Scientist: The target is a DNA-packaging protein from Oscillospiraceae, or possibly one domain of it. The site is mostly helical, with both hydrophobic and charged side chains.

The target sequence: MLTVQDLRAYLRLTSDKLDQEIQDTMDAAKLDLASAGMNDVDNALVDMAIKLYARWKFNYADKADQYRRDYQELKAALALVYPQGEEDQNV

The starting minibinder: QLVDDVGDGEDLDPEVIKVLLIKLKKKPIRTLIRIIKRMMEDYEKDFEQFGDDDDDEDDDGEEEIKKEKKIYKKVLKELEKQLKKLFKKELKKQ

Computed backbone of the complex, before any changes:
Amino acid sequence: MLTVQDLRAYLRLTSDKLDQEIQDTMDAAKLDLASAGMNDVDNALVDMAIKLYARWKFNYADKADQYRRDYQELKAALALVYPQGEEDQNV
Amino acid sequence: QLVDDVGDGEDLDPEVIKVLLIKLKKKPIRTLIRIIKRMMEDYEKDFEQFGDDDDDEDDDGEEEIKKEKKIYKKVLKELEKQLKKLFKKELKKQ
């Protein structure tokens, strides 16, 4: 499970001054993924999505647009597996 | 027979990855491969900017760096494996 400390390291931050913003960003990412069908899903691909979301929101390296596109494409691919109102009988 | 290759990385969640890969078609698989490769490239670029030297010492989080790369490589391996299966299935065209 991804933690605030994990994201702080991924954002290459060395202090905890932004930990609350990181937590809020993680919560927002989890809600956005849940709306796409990934409710309480914990796997390496979801972790990657949360990492991309955080770099997007923090405009890491001035590349927020790149991280936004990657996040949205990853989310869309994962949504094909997790049914959200579609007639899919499998989990 | 369901789980023909459970995995050699214990850190990977094979049931979840297998379910994802089985359901995906070629286009979503290619998209995932592109994104993960970009994340690995960004990871290397972050490390290059931070390390002025090429590789003089192995302190701090080098083992964590290796662990993250290992996870990404395993996911890539599974995605490329599934993509090859889909292409082989089309070529047989039974």
């Amino acid at each position: 499970m991804l933690t605030v400390q994990d994201l702080r390291a991924y954002l290459r931050l060395t202090s905890d001054k932004l930990d609350q913003e990181i937590q809020d960003t993680m919560d927002a990412a989890k809600l956005d993924l849940a709306s796409a069908g990934m409710n309480d899903v914990d796997n390496a691909l979801v972790d990657m999505a949360i990492k991309l979301y955080a770099r997007w929101k923090f405009n890491y390296a001035d590349k927020a647009d790149q991280y936004r596109r990657d996040y949205q494409e990853l989310k869309a691919a994962l949504a094909l597996v997790y049914p959200q109102g579609e007639e899919d009988q499998n989990v | 027979q369901l789980v023909d290759d459970v995995g050699d990385g214990e850190d990977l969640d094979p049931e979840v990855i297998k379910v994802l890969l089985i359901k995906l078609k070629k286009k979503p698989i290619r998209t995932l491969i592109r994104i993960i490769k970009r994340m690995m490239e960004d990871y290397e670029k972050d490390f290059e900017q931070f390390g002025d030297d090429d590789d003089d010492e192995d302190d701090d989080g080098e083992e964590e760096i290796k662990k993250e790369k290992k996870i990404y490589k395993k996911v890539l391996k599974e995605l490329e494996k599934q993509l090859k299966k889909l292409f082989k299935k089309e070529l047989k065209k039974q």

How should I read the results?

Colleague: Structures and binding outcomes alike are computed, and no experiment supports them. Mutations are always in the binder, and each mutant is compared with the current lead, initially the starting design.

Scientist: Take E68S, K77R and K85R. E68, in helix 3, forms a salt bridge with target K51; neither lysine has a lasting contact.

Colleague: Predicted affinity is much higher, and this becomes the current lead. S68 hydrogen-bonds to K51, while both arginines stay off the target. Binder D42 gains salt bridges to target R55 and K63, and binder Y43 meets target Y10. The smaller serine may let the helices settle closer, though no mutant isolates it.

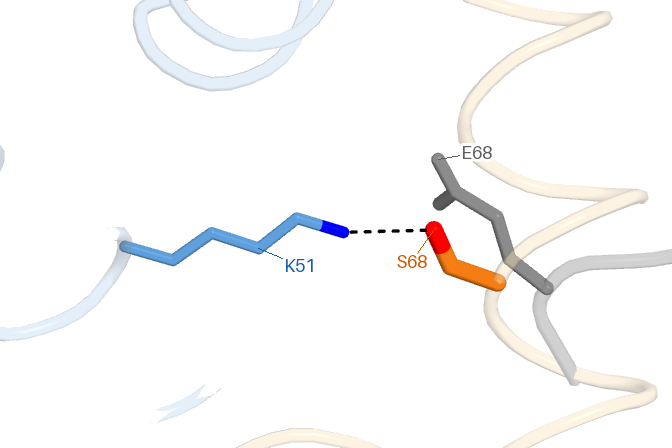
E68S beside target K51, with the old side chain gray, the new one orange and target residues blue. These views use one predicted model apiece and draw its polar contacts as dashes; the description keeps to bonds found in a majority of the models.

Scientist: What about R34D, E64P and S68T? R34 pairs with target E73, and S68 with K51. E64, in helix 3, lies against target A9 and Y10 and forms salt bridges with R12 and K51.

Colleague: They are predicted to impair binding. D34 and P64 lose their partners, and T68 only grazes K51. Lost charge pairing could explain it, as could proline straining the helix.

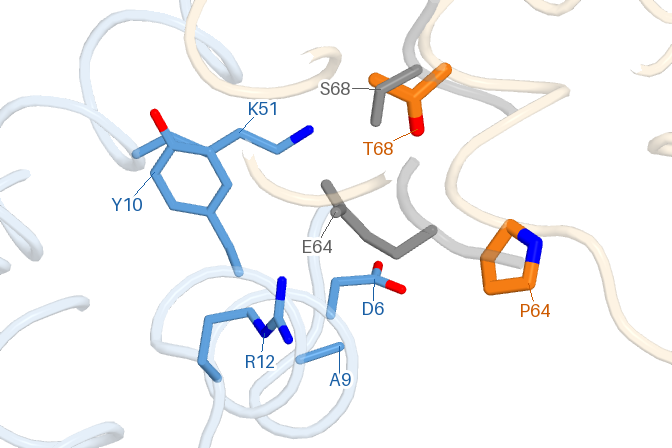
E64P and S68T with target D6, A9, Y10, R12 and K51.

Scientist: And L20I with P28G in helix 2? L20 rests on target V81, and P28 on L80.

Colleague: This mutant is predicted to bind far more weakly. I20 reaches target L45 as well as V81, but G28 has no stable contact. The binder shifts, pulling E64 off target A9 and Y10 toward the like-charged D6, which may contribute.

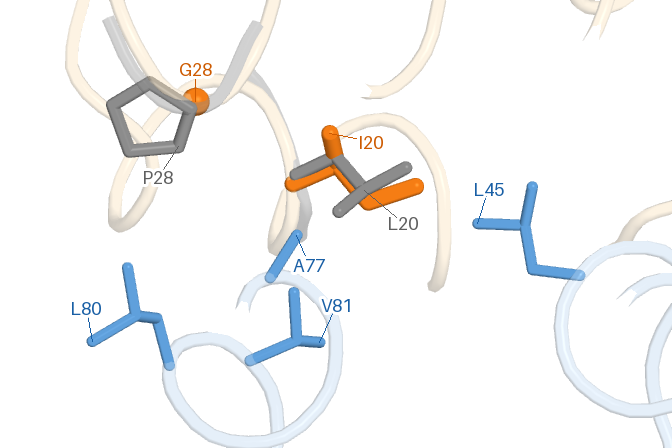
L20I and P28G with target L45, A77, L80 and V81.

Scientist: How do K45E, D58S and E64I fare? K45 sits near the like-charged target K63, loop residue D58 brushes target T14, and E64 pairs with R12 and K51.

Colleague: Predicted affinity is lower. E45 gains a salt bridge to K63, S58 is out of contact, and I64 lies on target D6 and A9. Both E64 and binder D46 lose their pairing with R12, which probably outweighs the gain.

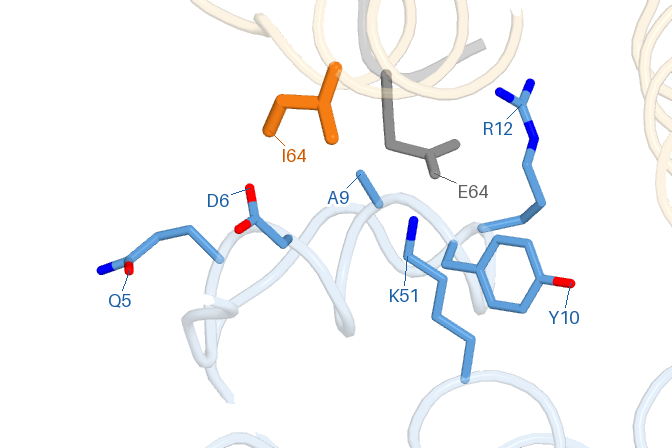
E64I with target Q5, D6, A9, Y10, R12 and K51.

Scientist: Consider R38I, K45D and D46W, all in helix 2. R38 touches target Q66 and pairs with D70, and K45 is near K63. D46 pairs with target R12 and R55 and hydrogen-bonds to Y60.

Colleague: The set is computed to be strongly unfavorable. I38 just skims Q66, D45 has no partner, W46 merely leans on R12, and the binder moves. Replacing complementary charges with hydrophobic groups is the likely cost.

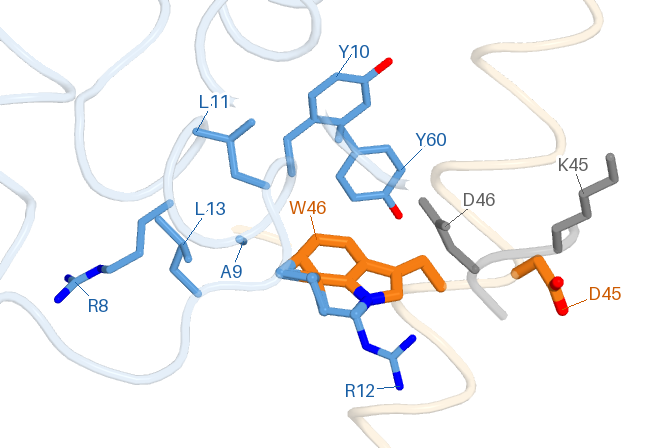
D46W and K45D with target R8 through L13 and Y60.

Scientist: What happens with E64A and S68A? Both original residues bond to target K51, and E64 also to R12.

Colleague: Predicted affinity falls sharply, and no reliable binding arrangement emerges. Alanine offers neither charge nor a side-chain hydrogen bond, so K51 presumably loses important partners.

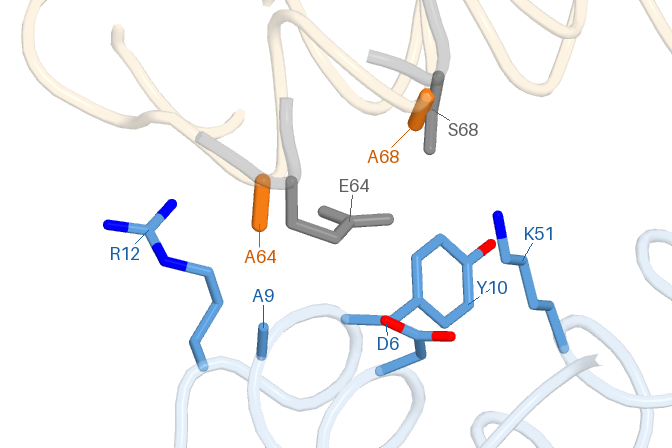
E64A and S68A with target D6, A9, Y10, R12 and K51.

Scientist: And V19L with D46N? V19 makes no regular contact, while D46 engages target R12, R55 and Y60.

Colleague: The pair is predicted to impair binding. In a shifted pose, L19 reaches target V81, and N46 hydrogen-bonds to Y60 and makes a backbone hydrogen bond with R12. The salt bridges disappear, suggesting that position 46 needs charge as well as shape.

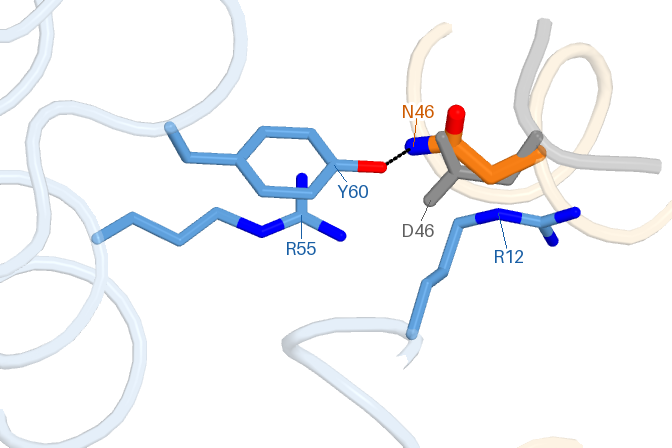
D46N with target R12, R55 and Y60.

Scientist: How about E64V and Y72F? E64 pairs with target R12 and K51. Y72, also in helix 3, covers target M48 and hydrogen-bonds to K51.

Colleague: This one is predicted to bind more weakly. V64 touches target D6 and A9, and F72 keeps M48, but neither can bond to K51. Binder Y43 also loses its hydrogen bond there, so the lysine seems poorly satisfied.

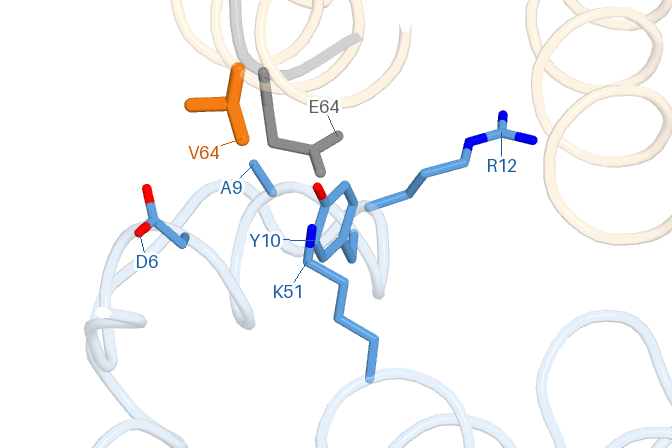
E64V with target D6, A9, Y10, R12 and K51.

Scientist: What of R34K, I35V and I36L in helix 2? R34 pairs with target E73, I35 contacts D70, E73 and L74, and I36 sits against M48.

Colleague: They are computed to be unfavorable. K34 and L36 keep those partners, but V35 retains only D70, and binder E64 slips off target A9 and Y10. The contacts don't establish which mutation is responsible.

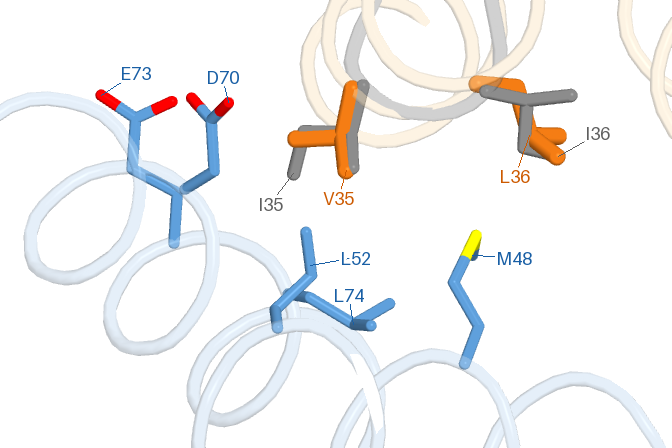
I35V and I36L with target M48, L52, D70, E73 and L74.

Scientist: Take Q1S, K45E and I65F. Q1 has no target partner, K45 neighbors target K63, and I65, in helix 3, rests on R12.

Colleague: Predicted affinity is about the same, so the current lead stays. None of the new residues holds a contact. Binder E64 even loses its salt bridge to R12, so that bond alone appears dispensable, and relieving the like-charge pairing at 45 brings no evident benefit.

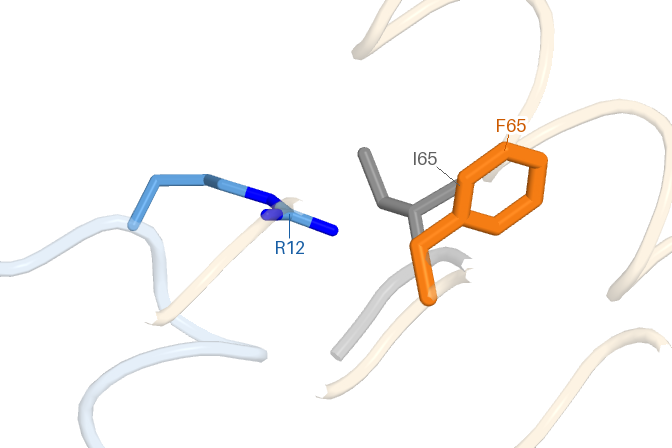
I65F beside target R12.

Scientist: And I36K with F50M? I36 contacts target M48, and F50, in a loop, lies against R12.

Colleague: They are predicted to impair binding severely, leaving no trustworthy pose. Burying a charge beside hydrophobic M48 is a plausible cause, though F50M may contribute.

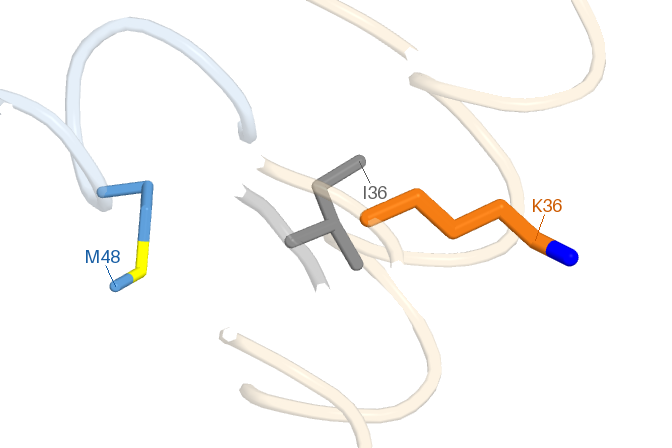
I36K beside target M48.

Scientist: What do M39V and Y72A do? M39, in helix 2, touches target M48, K51 and L52, while Y72 meets M48 and K51.

Colleague: The mutant is predicted to bind much more weakly, and its placement is uncertain. Shrinking both side chains probably leaves a gap around M48.

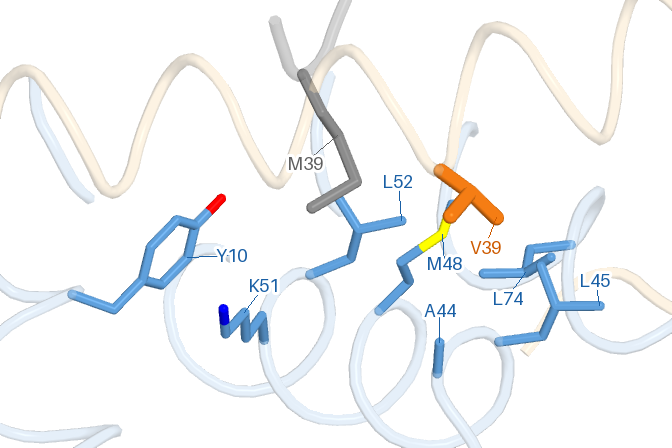
M39V, laid onto the earlier design's pose, with target Y10, A44, L45, M48, K51, L52 and L74.

Scientist: How about P28G with L32I? In helix 2, P28 touches target L80, and L32 touches A77.

Colleague: This combination is predicted to improve binding and becomes the current lead. G28 lightly brushes target A77, L80 and V81, while I32 nestles among L74, A77, L78 and V81. Binder I29 gains V81, and T31 gains A77. Removing the proline ring may let isoleucine sit deeper. P28G was unfavorable in the prediction with L20I, so context seems to matter.

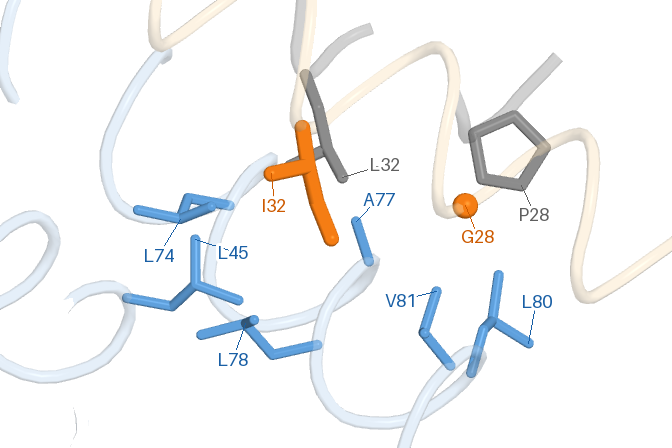
L32I and P28G with target L45, L74, A77, L78, L80 and V81.

Scientist: What about E64V and Y72F on this background? E64 still engages target A9, Y10, R12 and K51, and Y72 engages M48 and K51.

Colleague: Again, predicted affinity is lower. V64 now loses steady contact altogether, F72 keeps only M48, and binder Y43 releases K51. That repeat supports a need for polar partners at this lysine.

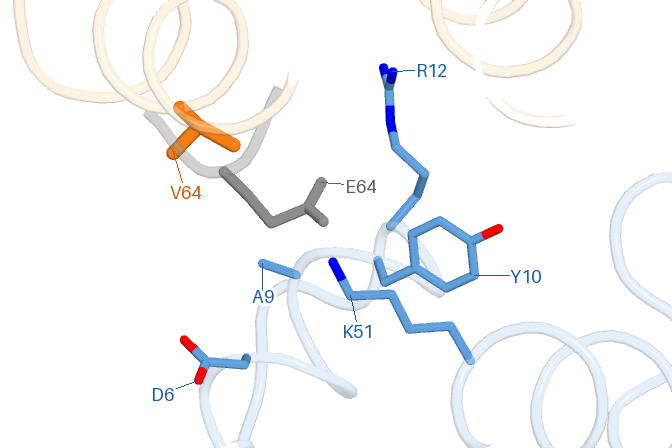
E64V with target D6, A9, Y10, R12 and K51.

Scientist: And I35V with F50V? I35 lies against target E73 and L74, and F50 against R12.

Colleague: Predicted binding is essentially unchanged, and neither is kept. V35 holds L74, V50 leaves R12, and binder R38 gains a salt bridge to target E73. Both positions apparently tolerate less bulk here, which casts doubt on I35V and F50M as causes of the earlier losses.

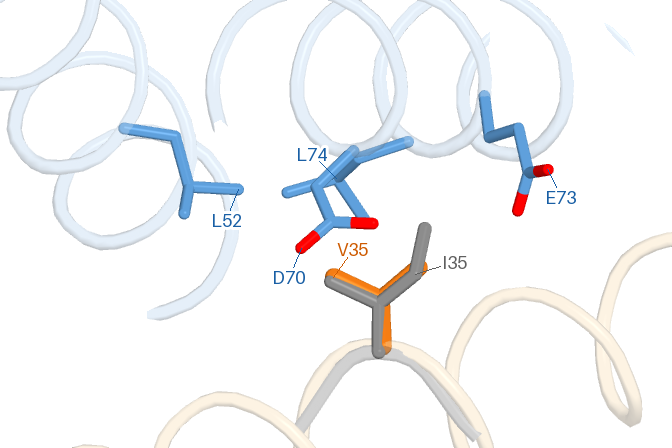
I35V with target L52, D70, E73 and L74.

Scientist: What about K37E in helix 2 and K89R in helix 3? Neither lysine has a consistent target contact.

Colleague: They make no real difference to predicted affinity and aren't carried forward. Both replacements stay clear of the target, which probably explains why even a charge reversal is tolerated.

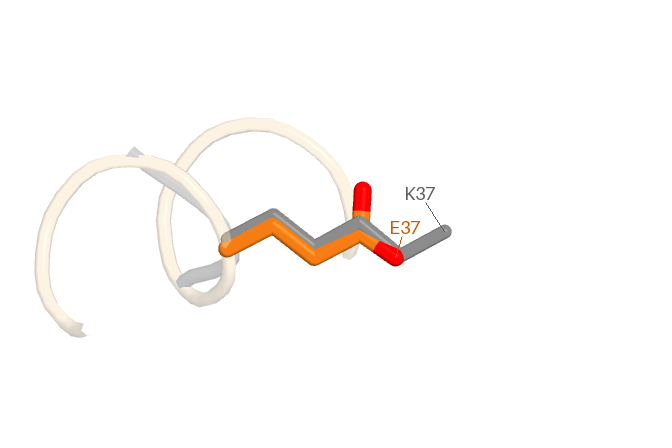
K37E, with no target residue near enough to be drawn.

Scientist: Which design is best overall?

Colleague: The one carrying P28G, L32I, E68S, K77R and K85R. It is predicted to bind far more tightly than the start, with a confidently modelled interface.

Its sequence: QLVDDVGDGEDLDPEVIKVLLIKLKKKGIRTIIRIIKRMMEDYEKDFEQFGDDDDDEDDDGEEEIKKSKKIYKKVLRELEKQLKRLFKKELKKQ

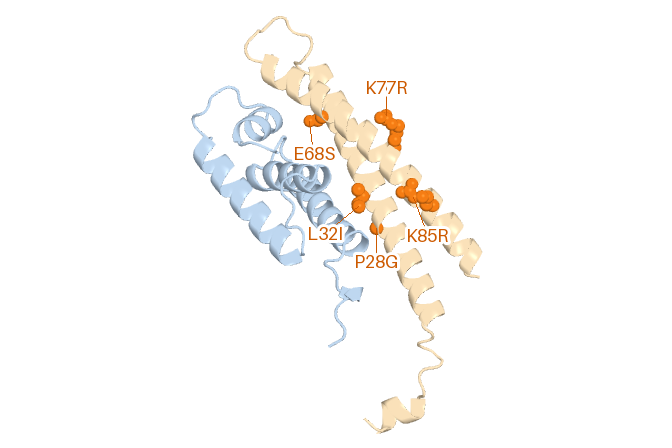
The final complex, with the target pale blue, the binder pale orange and side chains that differ from the start as orange spheres.

Scientist: So what does this target want from a binder?

Colleague: The predictions favor hydrophobic packing beside a charged network, although mutations came in groups, so individual roles are inferred. Binder I32, accompanied by G28, fits the patch formed by target L74, A77, L78 and V81. Target M48 favors large hydrophobic neighbors, supplied by binder I36, M39 and Y72.

Around target R12, K51 and R55, the predictions favor acids at binder 46 and 64, a small serine at 68, and tyrosine hydroxyls at 43 and 72. Basic residues at binder 34 and 38 complement target E73 and D70. Binder positions 45, 50 and 65 look more forgiving.

The changes to avoid are neutralizing binder 46 or 64, stripping polar partners from target K51, putting a charge at binder 36, and shrinking binder 39 and 72 together.